# A minibinder on the glycine cleavage H protein

The surface covered by the binder was a patch on the glycine cleavage system H protein of Methylophaga lonarensis, made up of short stretches of strand, their adjoining loops and the edge of a helical region. It presented valines and a tyrosine among charged side chains of both signs. All structures and effects described here were computed, and none was confirmed by experiment.

Target sequence: MAECEVHENPEQLKYTTQHLWLEQQAGDVWKLGITEFAQDQLGDLVYVTLPSLGEVYSEGAIVAVLESVKSATEITLPFTGTVTMINQELADRPELINQEPYEGGWLFSVSPKQQTDMQQFLSAADYDALLDA

Starting sequence of the 87-residue minibinder: PSAAERIAEEAGRSVRFIIERAEGYPKNVLDRFADVFAEEFGLSERLKERLKGILEIGAENAEEALEMAEELIEEFLREKEREERNQ

A model of the two together, with the target as the first chain:
């Protein structure tokens, strides 16, 4: 009988080694956020800088900045694409990222410039293995 | 260093971090930083209100705000030391 994981990373999501989660949506659009592990490492967030709606960002570009009382963390885009939605609630409620990282704490959505190769992303199982390393 | 000294040193690093970035924040964000800081470190209400004033100054003059923050952290340390003696 398998024990519950320390961090319950939803199995329907994809993950990166930089602790982002990605949720595929209709039309090859991806919703992105940070994982439960990442939000725990960052601590209580106070301010979020989001990308510009409708703007194109290259792979590796800084698209968001998450700030706590102790640090600022830059979020880079894992593929080139166009920002199609941003989570406007984070302007007033950055703590949603801490409280609901996989739900209300999402950051933004992106439409990739090229069809996304899902093999570049980690499954939940592979991400769990990364956290245990 | 004592427990009070350790937490005061951490608080000092945190408030310096906030002040050095304050110019880029609107007032409601500065107030939120002060509120979260006060909760994190256990600031009294009096010191929290003082911190809010310091951060507002820091948005326009980081050097002045840093000097004021040093005084605030010294008073925070004294409050923590007083609490330790009363335990």
């Amino acid at each position: 009988m398998a024990e519950c994981e320390v961090h319950e990373n939803p199995e329907q999501l994809k993950y990166t080694t930089q602790h982002l989660w990605l949720e595929q949506q209709a039309g090859d659009v991806w919703k992105l956020g940070i994982t439960e592990f990442a939000q725990d490492q960052l601590g209580d967030l106070v301010y979020v800088t989001l990308p510009s709606l409708g703007e194109v960002y290259s792979e590796g570009a800084i698209v968001a900045v998450l700030e706590s009382v102790k640090s600022a963390t830059e979020i880079t885009l894992p593929f080139t694409g166009t920002v199609t939605m941003i989570n406007q609630e984070l302007a007033d409620r950055p703590e949603l990222i801490n409280q609901e990282p996989y739900e209300g704490g999402w950051l933004f959505s992106v439409s990739p410039k090229q069809q996304t190769d899902m093999q570049q992303f980690l499954s939940a199982a592979d991400y769990d293995a990364l956290l245990d390393a | 260093p004592s427990a009070a000294e350790r937490i005061a040193e951490e608080a000092g690093r945190s408030v310096r971090f906030i002040i050095e970035r304050a110019e880029g924040y609107p007032k409601n964000v500065l107030d939120r930083f002060a509120d979260v800081f006060a909760e994190e470190f256990g600031l009294s209400e009096r010191l929290k209100e003082r911190l809010k004033g310091i951060l507002e100054i820091g948005a326009e003059n980081a050097e002045e705000a840093l000097e004021m923050a040093e005084e605030l952290i010294e008073e925070f340390l004294r409050e923590k030391e007083r609490e330790e003696r009363n335990q």

The binder met this patch with two helices and the loop between them. The first helix lay along the target's Glu67 to Ala72, the connecting loop reached Tyr47 and Glu67, and the second helix crossed Val46, Tyr47, Val69 and Lys70. Each mutant carried one replacement and was compared with the incumbent, the best design up to that point.

## The target's Val69 loop and neighbouring strands

S14V replaced the binder's Ser14, a first-helix residue that hydrogen-bonded to the backbone of the target's Val69. Put simply, the mutant was predicted to stick far less tightly than the starting design. No reliable bound arrangement emerged. Valine has no hydroxyl and branches close to the backbone, so it probably both removed the bond and crowded the site.

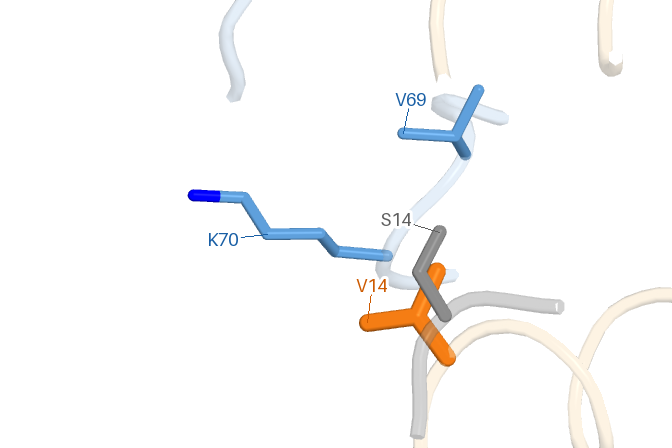
S14V beside the target's Val69 and Lys70, with the old side chain in gray, the new one in orange and target residues in blue. The close-ups each come from a single predicted structure, whose polar contacts are dashed; the text follows the consensus of the predictions, so the two can differ.

Y25R altered the binder's connecting loop, where Tyr25 lay against the target's Tyr47 and Glu67 and hydrogen-bonded to the latter. In silico, the replacement raised affinity, and this mutant became the incumbent. Arg25 kept the contact with Tyr47 and formed a salt bridge with Glu67. Arginine plausibly suited both neighbours, since it can lie along an aromatic ring while offering a positive charge to a carboxylate.

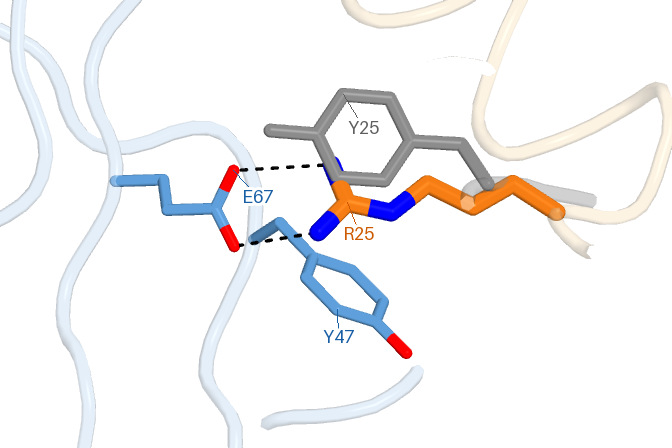
Y25R with the target's Tyr47 and Glu67.

S14W, made like the subsequent mutants with Arg25 present, put tryptophan in place of the serine bonded to the target's Val69 backbone. With it in place, predicted binding was much weaker than for the incumbent. The complex could not be modelled with confidence. A large, rigid indole was probably hard to accommodate where the helix approached the target so closely.

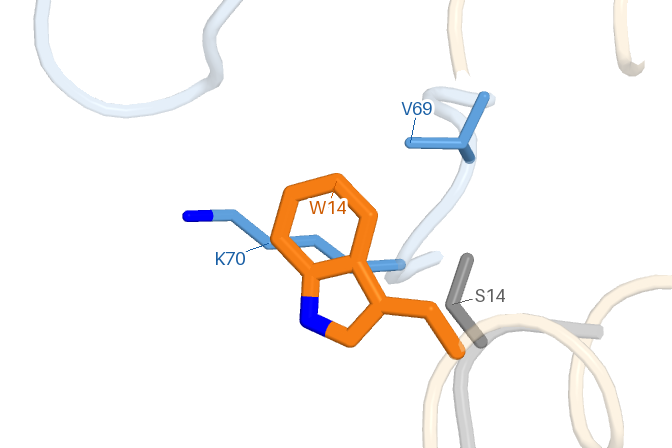
S14W near the target's Val69 and Lys70.

V29G removed the side chain of the binder's Val29, which rested on the target's Tyr47 from the second helix. The replacement seemed, in the model, strongly unfavorable to binding. Gly29 made no lasting contact, and the binder shifted. Its Phe17 left the target's Val69, Lys70 and Ser71 for Glu67, while its Arg32 gained a salt bridge with Glu95. The valine may have held the binder in register, although glycine could also have loosened the helix.

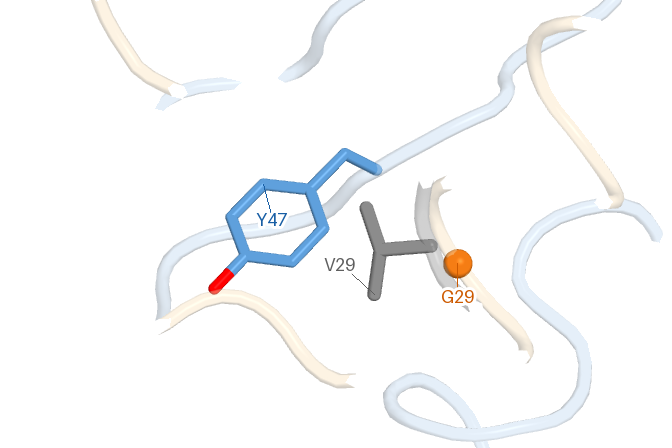
V29G opposite the target's Tyr47.

F17V shortened the binder's Phe17, whose ring extended from the first helix across the target's Val69, Lys70, Ser71 and Ala72. The mutant was expected to hold the target much less tightly. Val17 only grazed Val69 and Lys70, and the binder's Phe33 lost contact with Tyr47 and Val69. New hydrogen bonds from the binder's Arg21 to the backbones of Ser68 and Ser71 apparently could not make up for the ring's broad coverage.

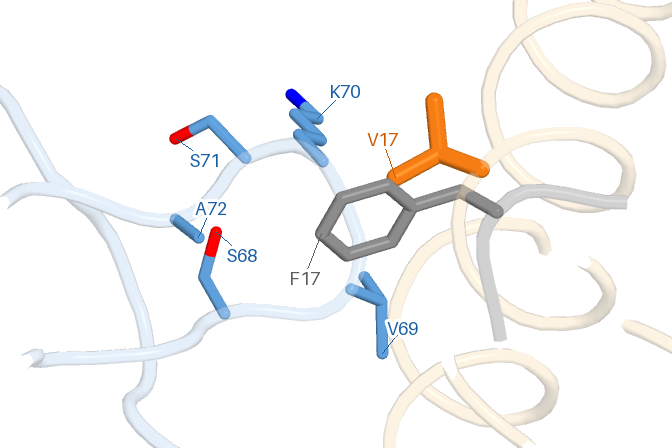
F17V over the target's Ser68 to Ala72.

I18K introduced a charge at the binder's Ile18, a first-helix neighbour of Phe17 that sat against the target's Val69. Computed affinity fell sharply, and no dependable placement of the binder was found. A valine side chain offers nothing to compensate an ammonium group taken out of water, which may explain why lysine fared poorly here.

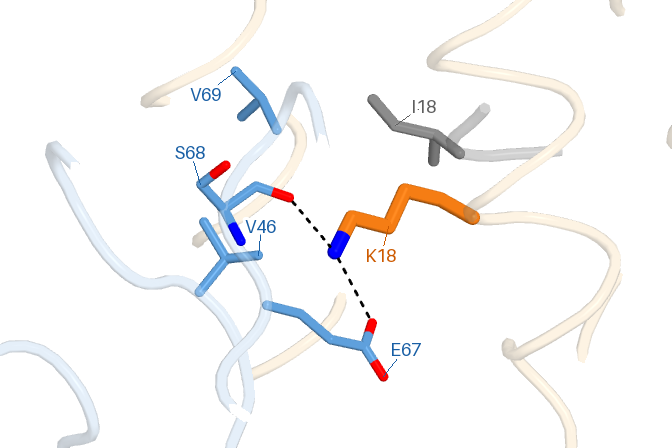
I18K with the target's Val46, Glu67, Ser68 and Val69.

R25E reversed the charge of the binder's Arg25, which lay on the target's Tyr47 and paired with Glu67. With glutamate in place, modelled binding was far weaker than for the incumbent. Glu25 scarcely reached Tyr47, and the salt bridge was gone. The loss of both interactions, perhaps compounded by repulsion from Glu67, was the likely cause.

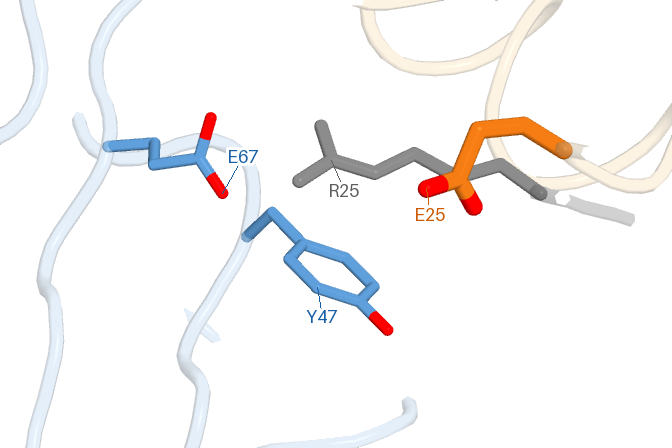
R25E facing the target's Tyr47 and Glu67.

## Residues around the target's Val69 and Lys70

F37M changed the binder's Phe37, a second-helix residue in only marginal contact with the target's Val69. The replacement appeared unfavorable to predicted binding. Met37 was just as marginal, but other binder contacts disappeared: the Glu10 salt bridge to Lys70, the Ser14 bond to Val69 and the packing of Glu40 against Lys70. The phenylalanine may therefore have acted indirectly, supporting the helices that carried those residues.

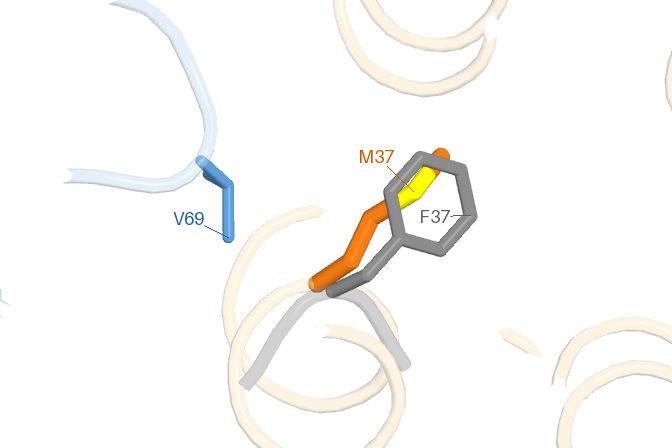
F37M beside the target's Val69.

E10Y exchanged the binder's Glu10, a first-helix residue salt-bridged to the target's Lys70, for tyrosine. Put simply, the prediction was for a much looser hold on the target. Tyr10 found no stable partner, and packing was lost between the binder's Phe33 and Val69 and between its Glu40 and Lys70. A neutral ring apparently could not substitute for a carboxylate next to this lysine.

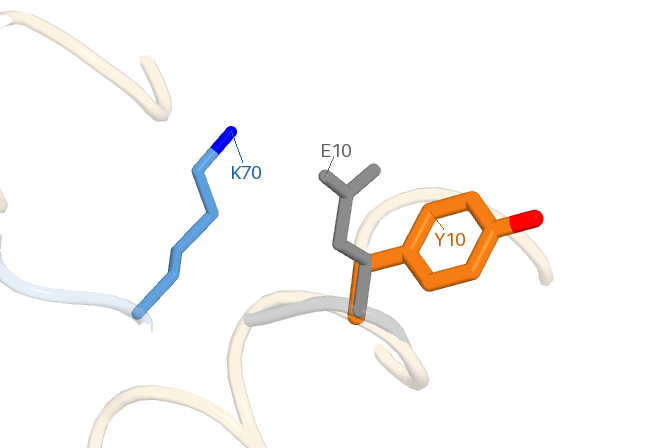
E10Y near the target's Lys70.

E10R placed a positive charge at the same position, again in exchange for the glutamate paired with the target's Lys70. In silico, affinity dropped, though less than with tyrosine. Arg10 made no persistent contact, and the binder's Glu40 again ceased to pack against Lys70. Both mutants pointed to the missing salt bridge as a shared cost, but the contacts did not establish why the like-charged arginine was the milder change.

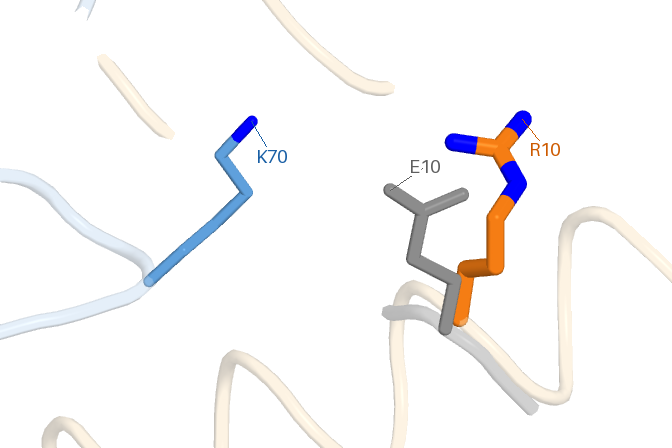
E10R near the target's Lys70.

## Residues facing the target's Glu67

R25A cut the binder's Arg25, the loop residue engaging the target's Tyr47 and Glu67, back to a methyl group. Predicted binding was much weaker than for the incumbent. Ala25 hardly met Tyr47, and the binder moved, its Phe17 sliding from Val69, Lys70 and Ser71 to Glu67 as it had with V29G. In the new position, the binder's Arg21 lay on Tyr47 and its Asn28 bonded to the backbone of Asp92. Because alanine carries no charge, losing the arginine's contacts seemed costly even without repulsion.

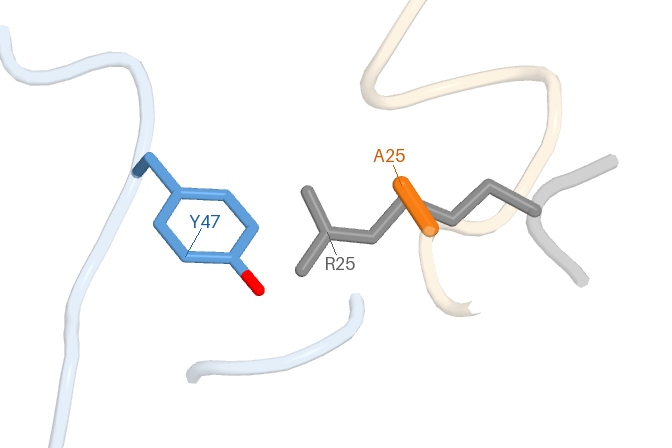
R25A with the target's Tyr47, the old binder laid onto the new pose.

R21E reversed the charge of the binder's Arg21, on the first helix. This residue had paired with the target's Glu67 in the starting design but only brushed Glu67 and Ala72 in the incumbent. The model indicated that the replacement was highly unfavorable to binding. Glu21 brought its carboxylate close to that of Glu67, and the resulting repulsion probably explained how a lightly engaged position could matter so much.

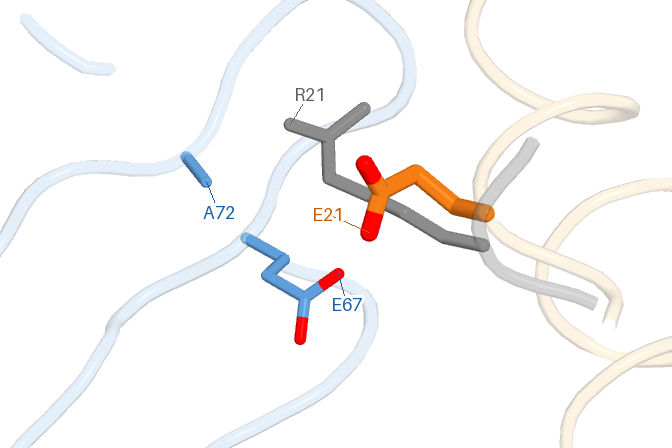
R21E with the target's Glu67 and Ala72.

## The flanks of the target's Lys70

F41Q substituted glutamine for the binder's Phe41, a second-helix residue that leaned on the target's Lys70 in the incumbent. The mutant was predicted to stick about as tightly as before, and the incumbent was retained. Gln41 had no consistent target contact, and the binder's Glu40 lost both its packing and its salt bridge with Lys70. This side of the lysine therefore seemed less important than the side served by Glu10.

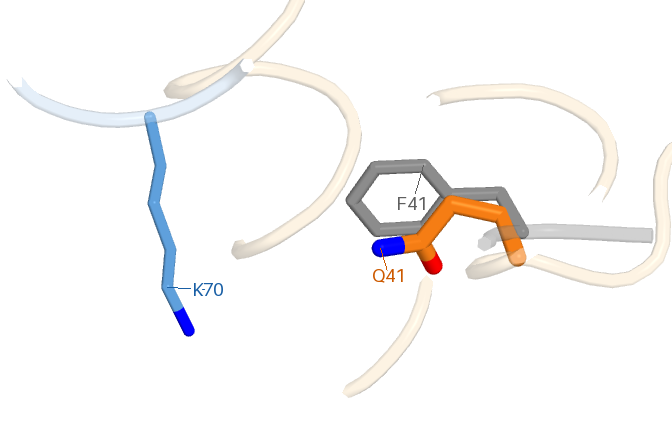
F41Q beside the target's Lys70.

S14M put a long, flexible side chain in place of the binder's Ser14, the hydrogen-bond partner of the target's Val69 backbone. Calculated affinity was greatly reduced. Met14 did settle against Lys70, but without the backbone bond. The binder also lost the Glu10 salt bridge to Lys70, the Phe17 contact with Ala72 and the Phe33 contact with Tyr47. As with valine and tryptophan, extra bulk seemed to interfere with the close approach of the helix.

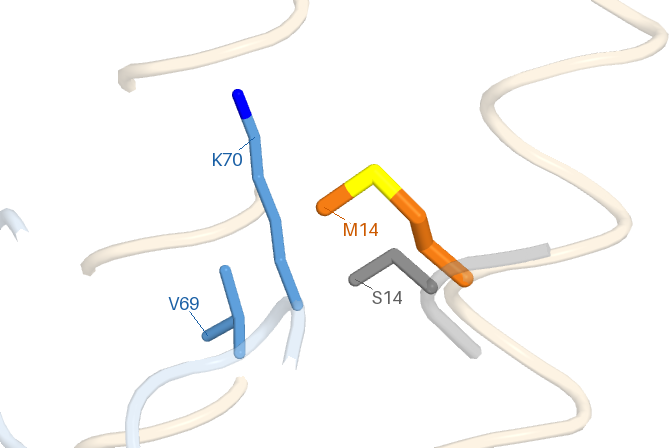
S14M with the target's Val69 and Lys70.

## The helices over the target's Val46 and Val69

V36L added one carbon to the binder's Val36, which touched both Val46 and Val69 of the target from the second helix. With leucine in place, binding was expected to be far weaker than for the incumbent. The modelling yielded no trustworthy complex. Since both residues are hydrophobic, shape was the likelier cause, with leucine perhaps reaching too far for the available space.

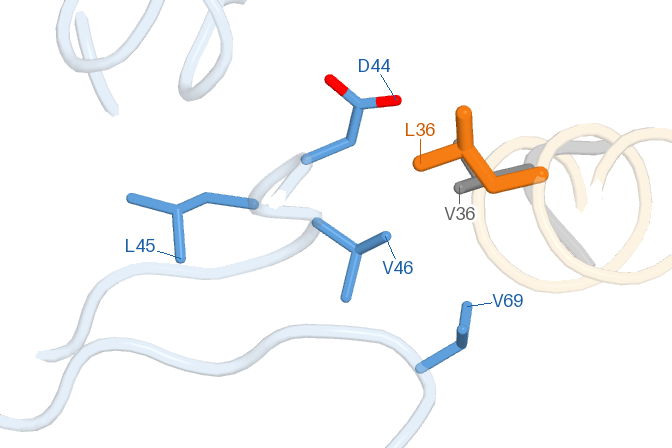
V36L with the target's Asp44, Leu45, Val46 and Val69.

F37W enlarged the ring of the binder's Phe37, which lay at the fringe of the target's Val69. The replacement seemed unfavorable to binding in the prediction. Trp37 made fuller contact with Val69, but the binder's Phe33 lost its own contact there. Together with F37M, this suggested that phenylalanine was useful for its fit within the binder, and that touching more of the target was not in itself a gain.

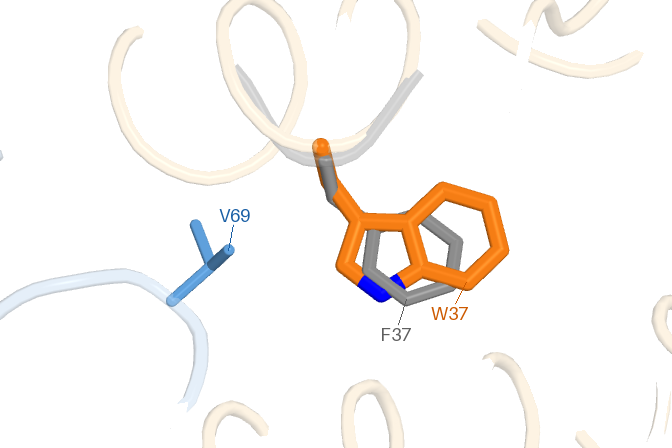
F37W beside the target's Val69.

R32W replaced the binder's Arg32, a second-helix residue that hydrogen-bonded to the backbones of the target's Val46 and Ala91 and lay against Val46 and Pro94. Put simply, the modelled binder stuck much less tightly. Its position on the target was left uncertain. Tryptophan lacks the flexibility and multiple hydrogen-bond donors of arginine, and probably could not fit between these two parts of the target.

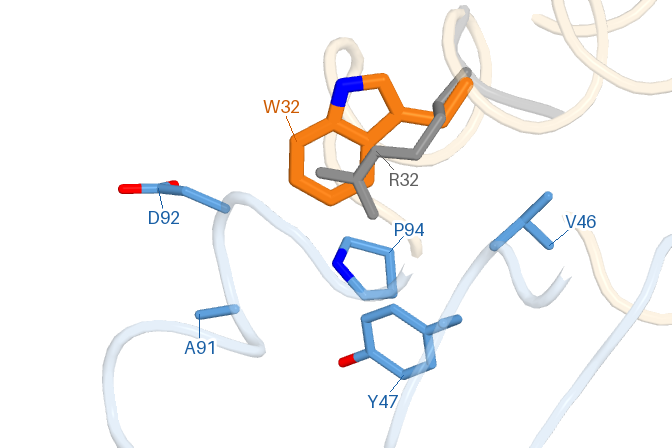
R32W with the target's Val46, Tyr47, Ala91, Asp92 and Pro94.

S14G deleted the side chain by which the binder's Ser14 bonded to the target's Val69 backbone. In silico, this lowered affinity, although less severely than the three larger residues had. Gly14 made only faint contact with Val69, against which the binder's Phe37 now packed in place of Phe33. The series suggested that position 14 needed both small size and a hydroxyl, and glycine supplied only the first.

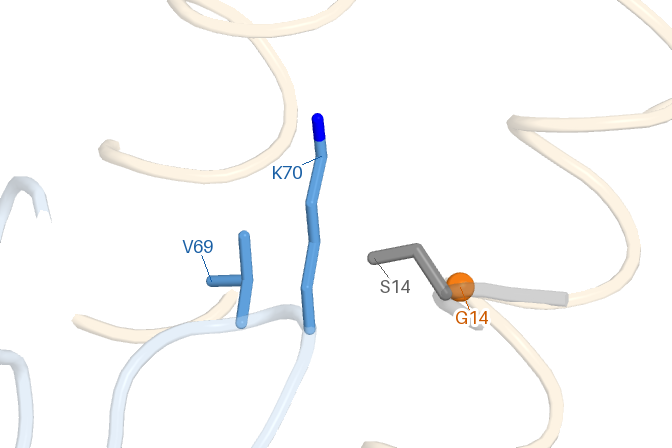
S14G with the target's Val69 and Lys70.

F33S exchanged the binder's Phe33, a second-helix ring in contact with the target's Val46, Tyr47 and Val69, for serine. With it in place, predicted binding was stronger, and the mutant became the incumbent. Ser33 only skimmed Val46 and Val69, so its contacts did not explain the gain. Removing the ring may have eased crowding and let its neighbours settle. The result also cautioned against blaming earlier declines on lost Phe33 contacts.

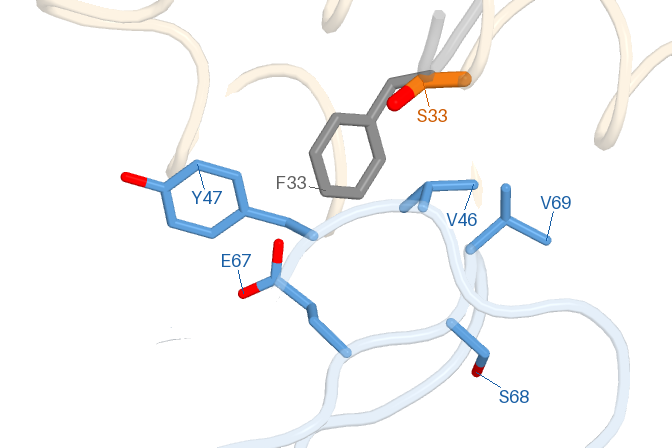
F33S with the target's Val46, Tyr47, Glu67, Ser68 and Val69.

## The interface as a whole

The best design carried Y25R and F33S. It was predicted to bind far better than the starting design, and its interface was modelled with confidence.

Final sequence: PSAAERIAEEAGRSVRFIIERAEGRPKNVLDRSADVFAEEFGLSERLKERLKGILEIGAENAEEALEMAEELIEEFLREKEREERNQ

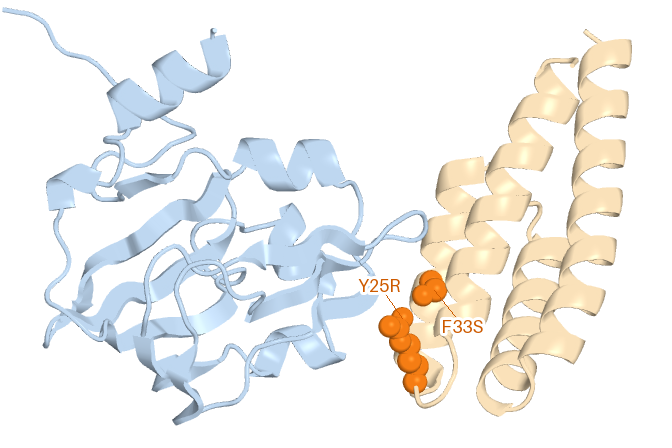
The whole final complex, with the target in pale blue, the binder in pale orange and the side chains that differ from the start as orange spheres.

Around the target's Val69, the predictions favored a close fit from the binder: a small hydrogen-bonding serine at position 14, a broad aromatic ring at 17, a hydrophobic isoleucine at 18 and a compact valine at 36. At Tyr47 and Glu67, they favored valine at 29 and arginine at 25, which served the ring and the carboxylate together. Lys70 was best met by glutamate at 10, and the stretch between Val46 and Pro94 by arginine at 32. Phenylalanine was preferred at 37, probably as internal support, whereas position 41 tolerated glutamine and position 33 did better with serine than with phenylalanine.

The predictions disfavored acidic residues at binder positions 21 and 25 near the target's Glu67, a charge at 18, added bulk at 14, 32 or 36, and truncation of the side chains at 17, 25 or 29. On this surface, matching the size and charge of each side chain to its site appeared to matter more than adding contact.